# Nanobody designs against a Tigriopus californicus saposin B-type domain-containing protein

Target, saposin B-type domain-containing protein: MKTSAVFLLALVASTMAVPHHSNMKALSQARIDVFCDICQVLIQDLDDFITDDTTEGDILGFLENICVPLGLIGLEDICRSFIEEYGPDIIDQLVNENLSPSLLCGPQGLGICDA

Starting nanobody binder, numbered sequentially along the chain: QVQLQESGGGLVQAGGSLRLSCAASGSTFNPFLMGWYRQAPGKQRELVAAILSTGTTYYANSVKGRFTISRDNAANTVYLQMNSLKPEDTAVYYCNVWQLRRSGSFDQYWGQGTQVTVSS

Folding the sequences together gives this model.
């Protein structure tokens, strides 16, 4: 499901044991929500792309290219951060674990979306 | 290959509305990203609105709350509903589609554009 980024907040570092760590948590949650959105976009088209003949190299090529069209809507940098952080896990889940692309973003895969 | 045909442009008074349509035709249509761009005379082409394969939408700040992008997958068509139009919205509006190729790369397609003119 779609998750909206609700905050444009400056990062504020707080190292104290604070029962209300809302600023740090809000930034983390907004980042995760954007990553979930990007992941859901990825699996929508990846599921159509992957066949019995698809290789690890084909998936790597797709991951290297997917961020280019997102640059037109200002998401290239966050998309590349997502691929850099999760790319190895994406390859592992799809190639080594044979996870269905439809499950990639949820708890059985990367765990960045609730379902 | 994919061909894009825009329609719905025209002359309208400020405060009015227009609905742009972009119909896609071709042998295969599997859009990853669809969007509307505009270019006013002497200016660079700029993003107006985009919609992803998931249905997630993105808007330029100058049009938020006034424009709505949507798509009809059965008709292979993307729409831009433009309300509360301003003279600053005067431009040629272009449809843009990114489509996944069988090789895993993306192809980009542009329409010919449709003129929108908003008089004061």
């Amino acid at each position: 499901m779609k998750t909206s980024a609700v905050f444009l907040l400056a990062l504020v570092a707080s190292t104290m044991a604070v029962p209300h760590h809302s600023n740090m948590k809000a930034l983390s949650q907004a980042r995760i929500d954007v990553f979930c959105d990007i992941c859901q976009v990825l699996i929508q088209d990846l599921d159509d792309f992957i066949t019995d003949d698809t290789t690890e190299g084909d998936i790597l090529g797709f991951l290297e290219n997917i961020c280019v069209p997102l640059g037109l809507i200002g998401l290239e940098d966050i998309c590349r951060s997502f691929i850099e952080e999760y790319g190895p896990d994406i390859i592992d889940q799809l190639v080594n674990e044979n996870l269905s692309p439809s499950l990639l973003c949820g708890p059985q895969g990367l765990g960045i979306c609730d379902a | 290959q994919v061909q894009l045909q825009e329609s719905g442009g025209g002359l309208v008074q400020a405060g009015g509305s227009l609905r742009l349509s972009c119909a896609a035709s071709g042998s295969t249509f599997n859009p990853f990203l669809m969007g509307w761009y505009r270019q006013a005379p002497g200016k660079q082409r700029e993003l107006v609105a985009a919609i992803l394969s998931t249905g997630t939408t993105y808007y330029a700040n100058s049009v938020k709350g006034r424009f709505t992008i949507s798509r009809d997958n059965a008709a292979n068509t993307v729409y831009l509903q433009m309300n509360s139009l301003k003279p600053e919205d005067t431009a040629v509006y272009y449809c843009n589609v990114w489509q996944l190729r069988r090789s895993g790369s993306f192809d980009q397609y542009w329409g010919q554009g449709t003129q929108v003119t908003v008089s004061s």

All structures and binding outcomes described here were predicted by computation, and none was measured in an assay.

## N30R

Relative to the starting binder, N30R in CDR1 strengthened the predicted association with the target. The asparagine had only grazed target D48, whereas the longer, positively charged arginine formed a salt bridge with it, a likely source of the gain. This design became the template, the best binder so far and the basis for further replacements and comparisons.

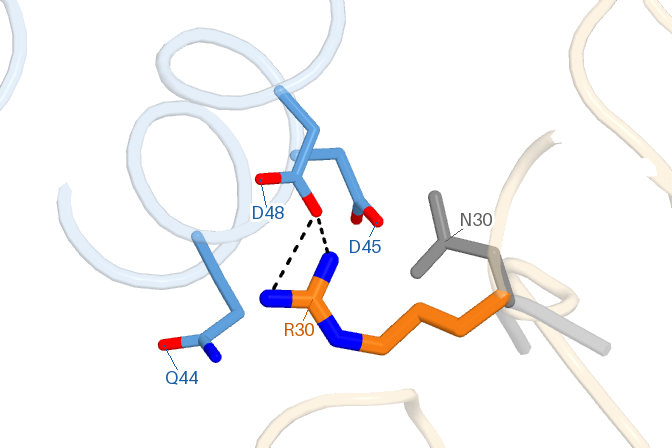
N30R near target Q44, D45 and D48, with the old side chain gray, the new one orange and target residues blue. These views use one predicted model apiece and draw its polar contacts as dashes; the description keeps to bonds found in a majority of the models.

## L33K, S53F and G104M

The design carrying L33K (CDR1), S53F (CDR2) and G104M (CDR3) was predicted to bind far more weakly than the template. It could not be placed reliably on the target. In the template, L33 lay against target P69 and L72, and S53 hydrogen-bonded to target D45. Charge at a nonpolar contact, a lost hydroxyl or added bulk at 104 could each have contributed.

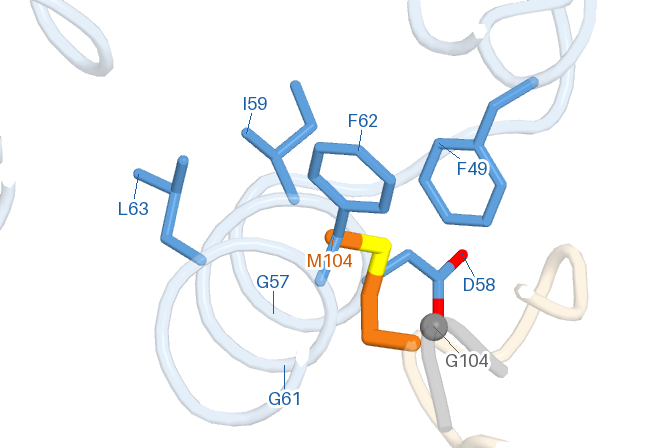
G104M, overlaid on the earlier pose, near target F49, D58, G61 and F62.

## R102I

R102I in CDR3 was a loss for predicted binding. The arginine had loosely approached target D48, F49 and D58, while isoleucine kept only a marginal contact with F49. A positive charge near two aspartates may have helped even without a salt bridge.

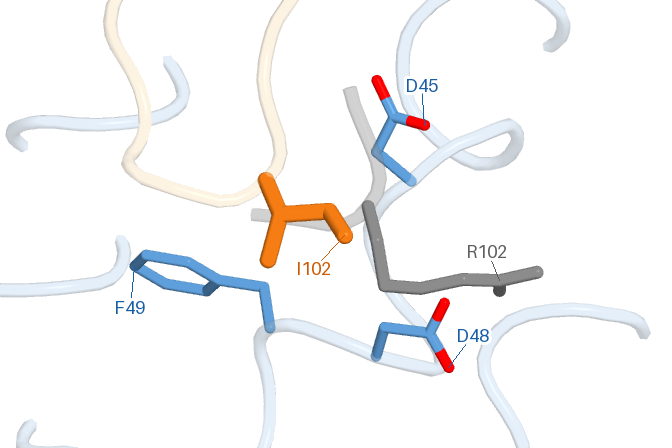
R102I near target D45, D48 and F49, with the old binder overlaid on the new pose.

## L33D, G104F and S105R

L33D, together with G104F and S105R in CDR3, appeared highly detrimental to predicted binding. No dependable binding arrangement emerged. The design put a charge where leucine had met target P69 and L72, and enlarged two residues that had skimmed target N65. Their separate effects were unresolved.

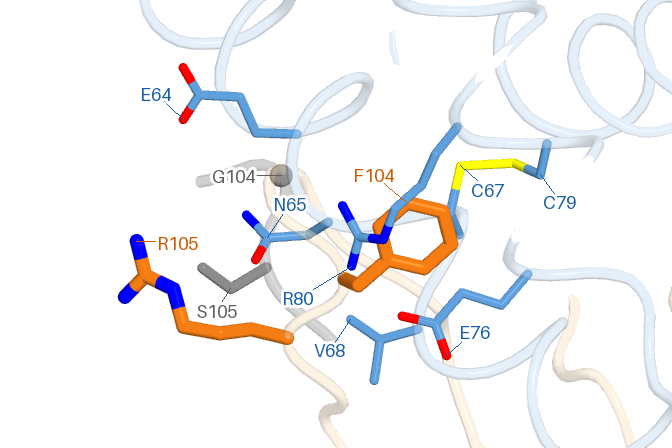
G104F and S105R, overlaid on the earlier pose, near target E64, N65 and V68.

## Y58F

Y58F in CDR2 probably left the modelled binder holding the target more tightly. Tyrosine had rested against target I73, and phenylalanine also reached A5 and L75. Removing the hydroxyl plausibly suited these nonpolar neighbours. The design became the template.

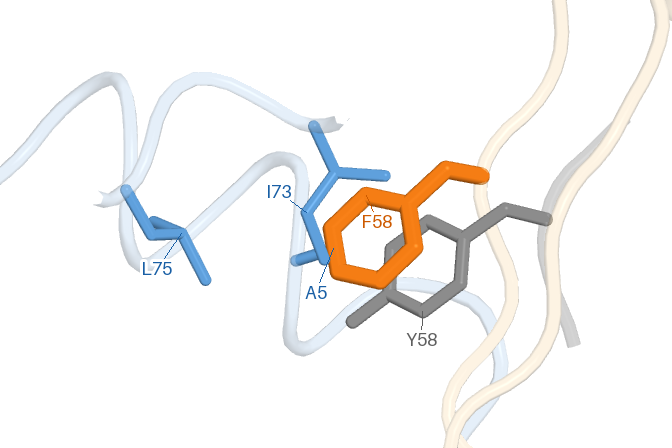
Y58F beside target A5, I73 and L75.

## R30L, L33A and F106L

Per the model, combining R30L, L33A and the CDR3 replacement F106L probably lowered affinity sharply. The binder's position on the target was uncertain. The design removed the charge that paired with target D48, shortened the side chain against P69, and replaced the ring that covered F62, N65, I66 and P69. No single replacement could be blamed.

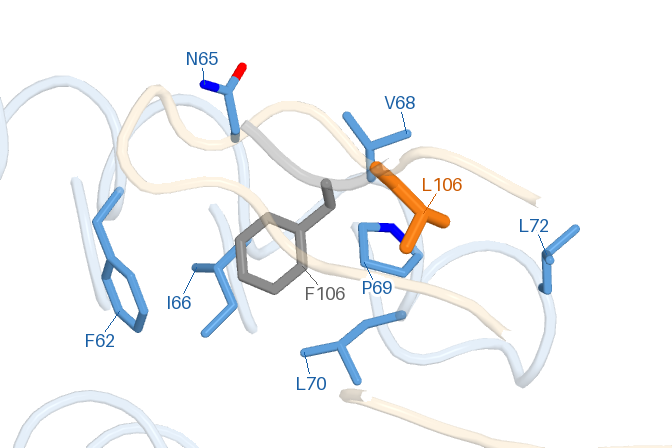
F106L, overlaid on the earlier pose, near target F62, N65, I66 and P69.

## G55S, T56L and T57Y

Relative to the template, the CDR2 replacements G55S, T56L and T57Y strengthened the predicted association. None of the original residues had made lasting contact. Now S55 hydrogen-bonded to target D37 and L56 lay against target D37, I38 and L75, while Y57 remained unengaged.

The pose also shifted. Binder R30 traded its salt bridge for a hydrogen bond to target Q44, and R102 bonded to the backbone of target D48. Target D45 gained contact with binder L100 but lost F32 and S53. The broader CDR2 contact may have explained the gain, and all three replacements entered the template.

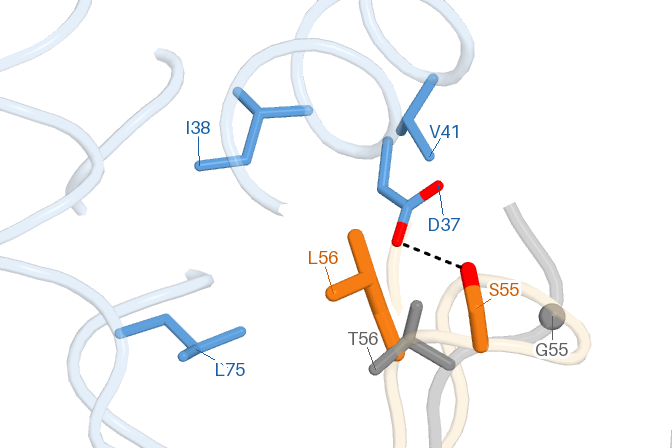
T56L and G55S near target D37, I38, V41 and L75, with the old binder overlaid on the new pose.

## F29W

The design with F29W in CDR1 was computed to bind more weakly than the template. Both rings contacted target D48 and F49, but binder R102 lost its hydrogen bonds to the backbone of those residues. The larger indole may have disturbed the neighbouring loop.

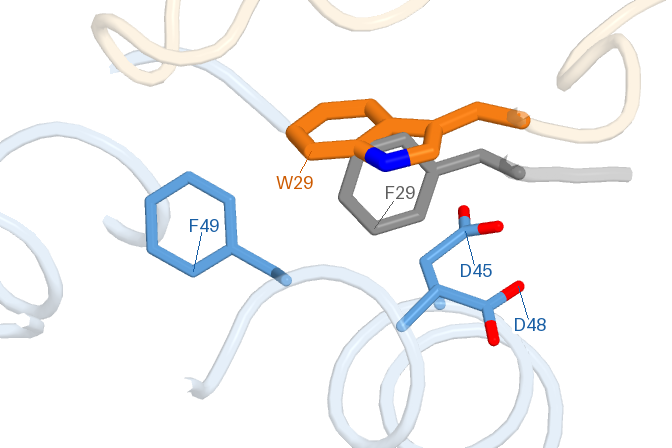
F29W beside target D45, D48 and F49.

## S53G

S53G was a large loss for predicted binding. Serine had only brushed target V41, and glycine brushed V41 and Q44. Elsewhere, binder F29 lost contact with target D48 and F49, and R30 exchanged its Q44 hydrogen bond for a D48 salt bridge. The slight direct contacts did not explain the loss, although glycine's flexibility may have unsettled the loops.

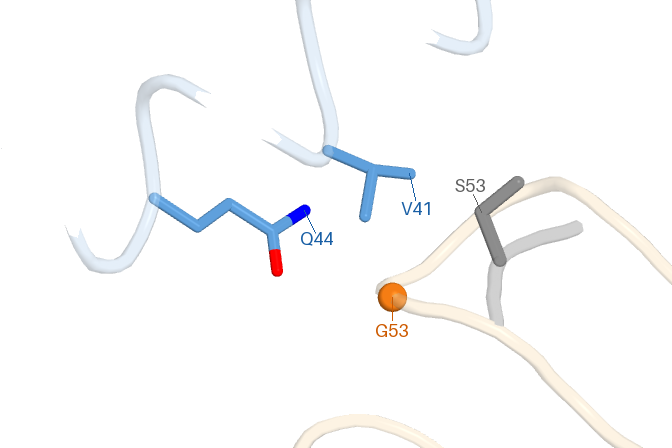
S53G near target V41 and Q44.

## L56T, F58Y and L100R

L56T and F58Y, with L100R in CDR3, appeared detrimental to predicted binding. T56 hydrogen-bonded to target D37 but gave up leucine's contacts with I38 and L75, while Y58 still met target I73. R100 kept contact with target F62 and formed a salt bridge with D45, but binder R102 lost its bonds to the target backbone. The new polar interactions apparently did not offset these losses.

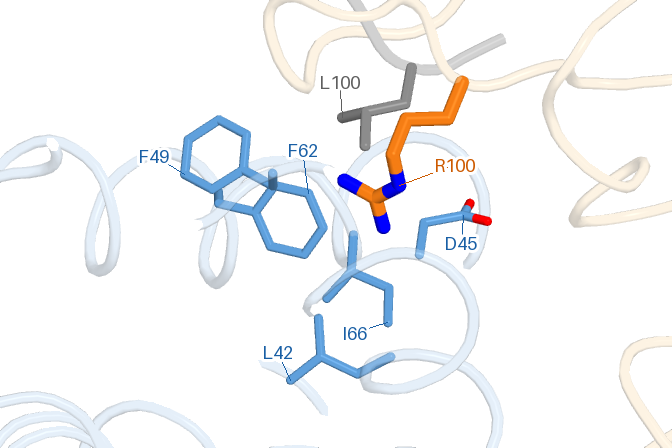
L100R among target D45, F49, F62 and I66.

## R30S

R30S probably left the modelled binder holding the target about as tightly. Arginine had lain against target Q44 and hydrogen-bonded to it, whereas serine only grazed D45. With its salt bridge already absent in this pose, arginine seemed dispensable. The template nevertheless kept R30.

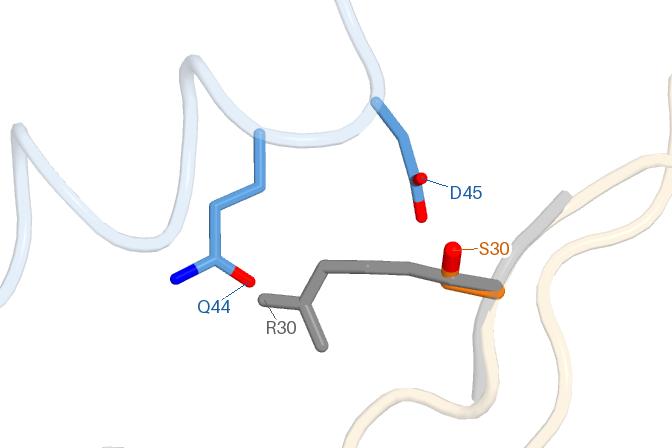
R30S near target Q44 and D45.

## R30Y, L56E and G104T

Per the model, R30Y, L56E and G104T together probably lowered affinity greatly. No trustworthy pose was found. In the template, R30 bonded to target Q44 and the G104 backbone to target N65. Either bond might have been disturbed, and glutamate at 56 would have brought negative charge toward target D37 and the nonpolar I38 and L75.

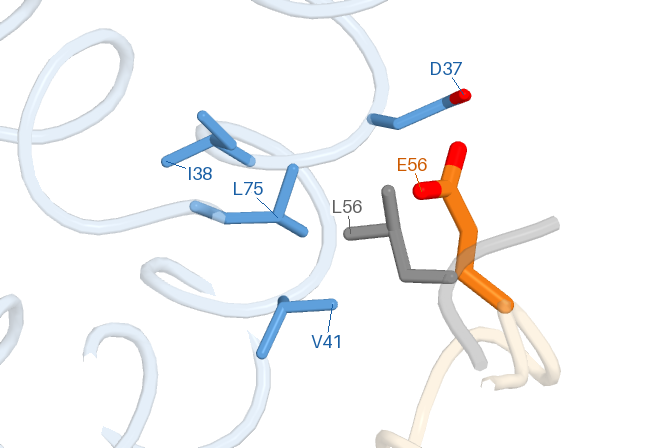
L56E, overlaid on the earlier pose, near target D37, I38, V41 and L75.

## R30K, S55R and G104V

Relative to the template, R30K, S55R and G104V weakened the predicted association. K30 lacked arginine's hydrogen bond to target Q44. R55 replaced a hydrogen bond to target D37 with a salt bridge, and V104 kept the backbone bond to target N65 while adding contacts with F49, G61 and F62. These largely favorable-looking contacts did not account for the decline.

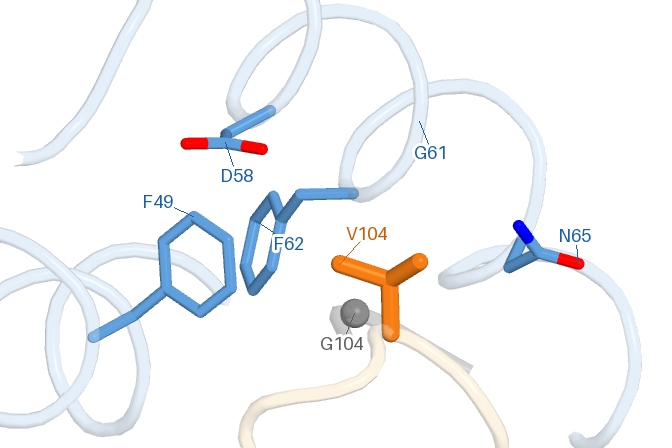
G104V among target F49, G61, F62 and N65.

## F32S, L56F and S103G

The design carrying F32S (CDR1), L56F and S103G (CDR3) was predicted to bind much more weakly than the template. S32 hydrogen-bonded to target D45 but gave up the ring's contacts with V41, I66, P69 and L70. F56 retained target D37 without I38 or L75, and position 103 stayed peripheral. Binder F29, R30 and S55 also lost interactions. Reduced hydrophobic burial was a plausible cause, though no replacement was tested alone.

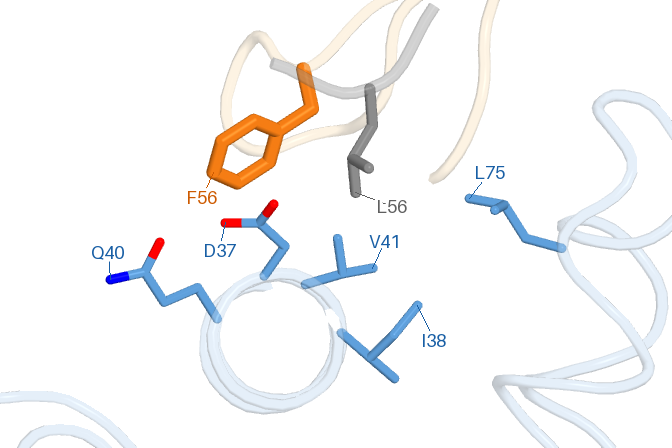
L56F near target D37, I38, V41 and L75.

## F32Y, L52N and G104D

The combination of F32Y, L52N (CDR2) and G104D was a large loss for predicted binding. The complex could not be modelled with confidence. Binder F32 and L52 had shared target V41 and L70, with L52 also reaching I73. Polar groups may have suited this hydrophobic surface poorly, and aspartate at 104 may have disturbed the loop beside target N65.

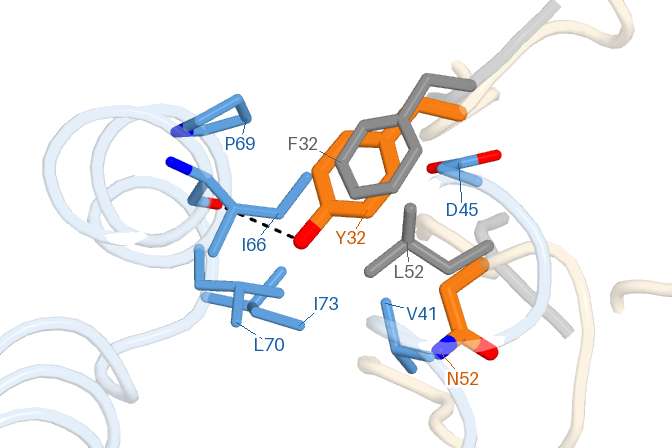
F32Y and L52N near target V41, I66, P69, L70 and I73.

## R30S, L100M and F106S

R30S, L100M and F106S together appeared highly beneficial to predicted binding. S30 made backbone hydrogen bonds with target Q44 and D45. Where L100 had met target D45 and F62, M100 lay against F62, N65 and I66. S106 gave up the ring's contacts with target N65, I66 and P69 and hydrogen-bonded to the N65 backbone.

Binder P31 gained a backbone bond to target Q44, L33 reached L70 and L56 reached V34, while the S55 bond to D37 and the W98 contact with V68 disappeared. Flexible methionine may have filled space freed at 106. R30S alone had made little difference, suggesting that the gain needed one or both CDR3 replacements. This design became the template.

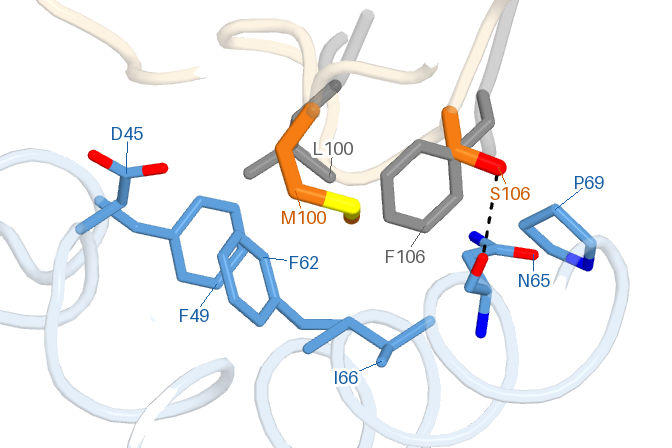
L100M and F106S near target F62, N65, I66 and P69.

## S30I, P31L and G104P

S30I, P31L and G104P probably left the modelled binder holding the target far less tightly. I30 rested against target Q44, but the CDR1 backbone bonds at 30 and 31 were gone, and L31 made no lasting contact. P104 kept the bond to target N65. Binder F29 also lost target F49, and L33 lost L70, suggesting that CDR1 was less well seated.

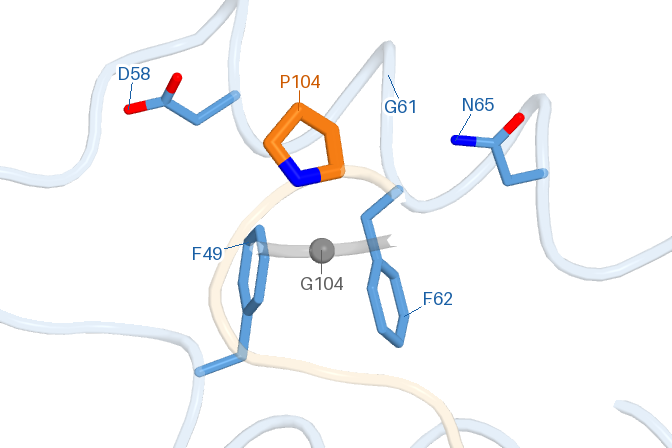
G104P near target F49, G61, F62 and N65.

## P31S, L56N and M100I

Per the model, P31S, L56N and M100I probably lowered affinity substantially. S31 lost proline's backbone bond to target Q44, and N56 lost leucine's contacts with target V34, D37 and L75. I100 met the same residues as methionine. Binder S30 still touched Q44 but no longer bonded to it, and F29 left target F49. The lost contacts pointed to 31 and 56 without separating them.

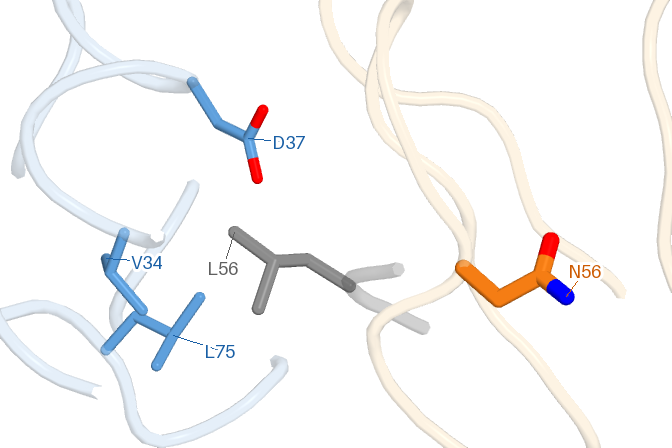
L56N near target V34, D37 and L75.

## L52A

Relative to the template, L52A greatly weakened the predicted association. Leucine had sat firmly against target V41 and L70, which alanine scarcely reached. Binder L56 shifted from target V34 to I38, L33 lost target L70, and S30 lost its bond to Q44. The leucine therefore seemed both to cover hydrophobic surface and to support neighbouring contacts.

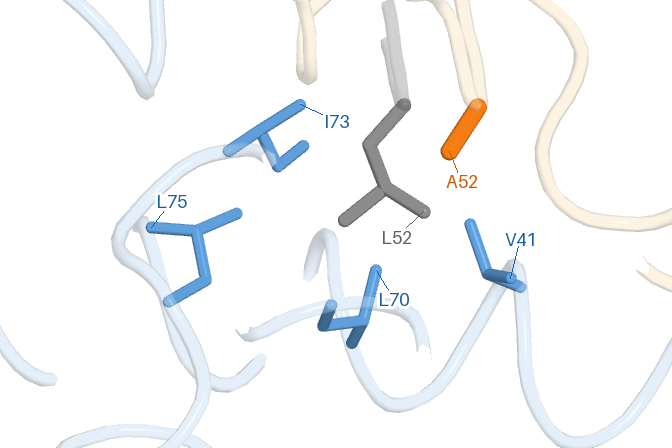
L52A near target V41, L70, I73 and L75.

## Final design and target preferences

The best design was the template produced by R30S, L100M and F106S. It differed from the start by N30S, G55S, T56L, T57Y, Y58F, L100M and F106S, and was predicted to bind far more strongly, with a confidently modelled interface.

Final binder: QVQLQESGGGLVQAGGSLRLSCAASGSTFSPFLMGWYRQAPGKQRELVAAILSTSLYFYANSVKGRFTISRDNAANTVYLQMNSLKPEDTAVYYCNVWQMRRSGSSDQYWGQGTQVTVSS

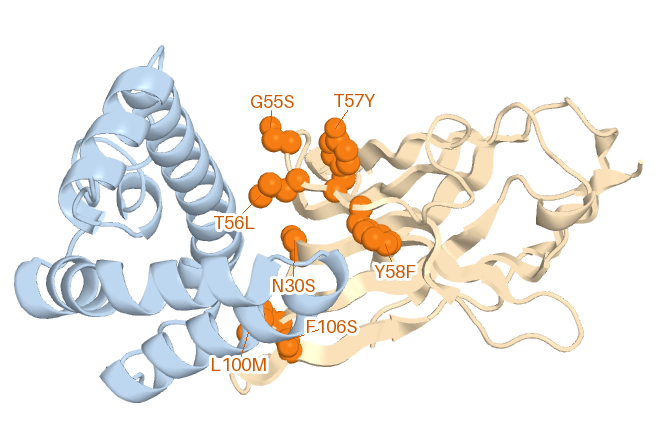
The final complex, with the target pale blue, the binder pale orange and side chains that differ from the start as orange spheres.

The predictions favored nonpolar side chains over the target's hydrophobic helical surface. Binder F32, L33 and L52 together covered target V41, I66, P69 and L70. Binder L56 and F58 extended this coverage to V34, L75 and I73, W98 met P69 and L72, and M100, paired with a small serine at 106, covered F62 and I66. Single replacements supported leucine over alanine at 52 and phenylalanine over tyrosine at 58.

Around this core, the predictions favored hydrogen bonds, many involving backbone atoms: binder S30 and P31 to target Q44, S53 to D37, R102 to D48, and G104 and S106 to N65. Binder F29 lay against target D45, D48 and F49. Added salt bridges did not reliably improve predicted binding.

The predictions argued against tryptophan at binder position 29, glycine at 53 and isoleucine at 102. Every design that replaced P31, F32, L33, L56 or G104 also fared worse, although always with other replacements present. On that less direct evidence, they favored keeping proline at 31 and glycine at 104, and avoiding polar or charged side chains at 32, 33 and 56.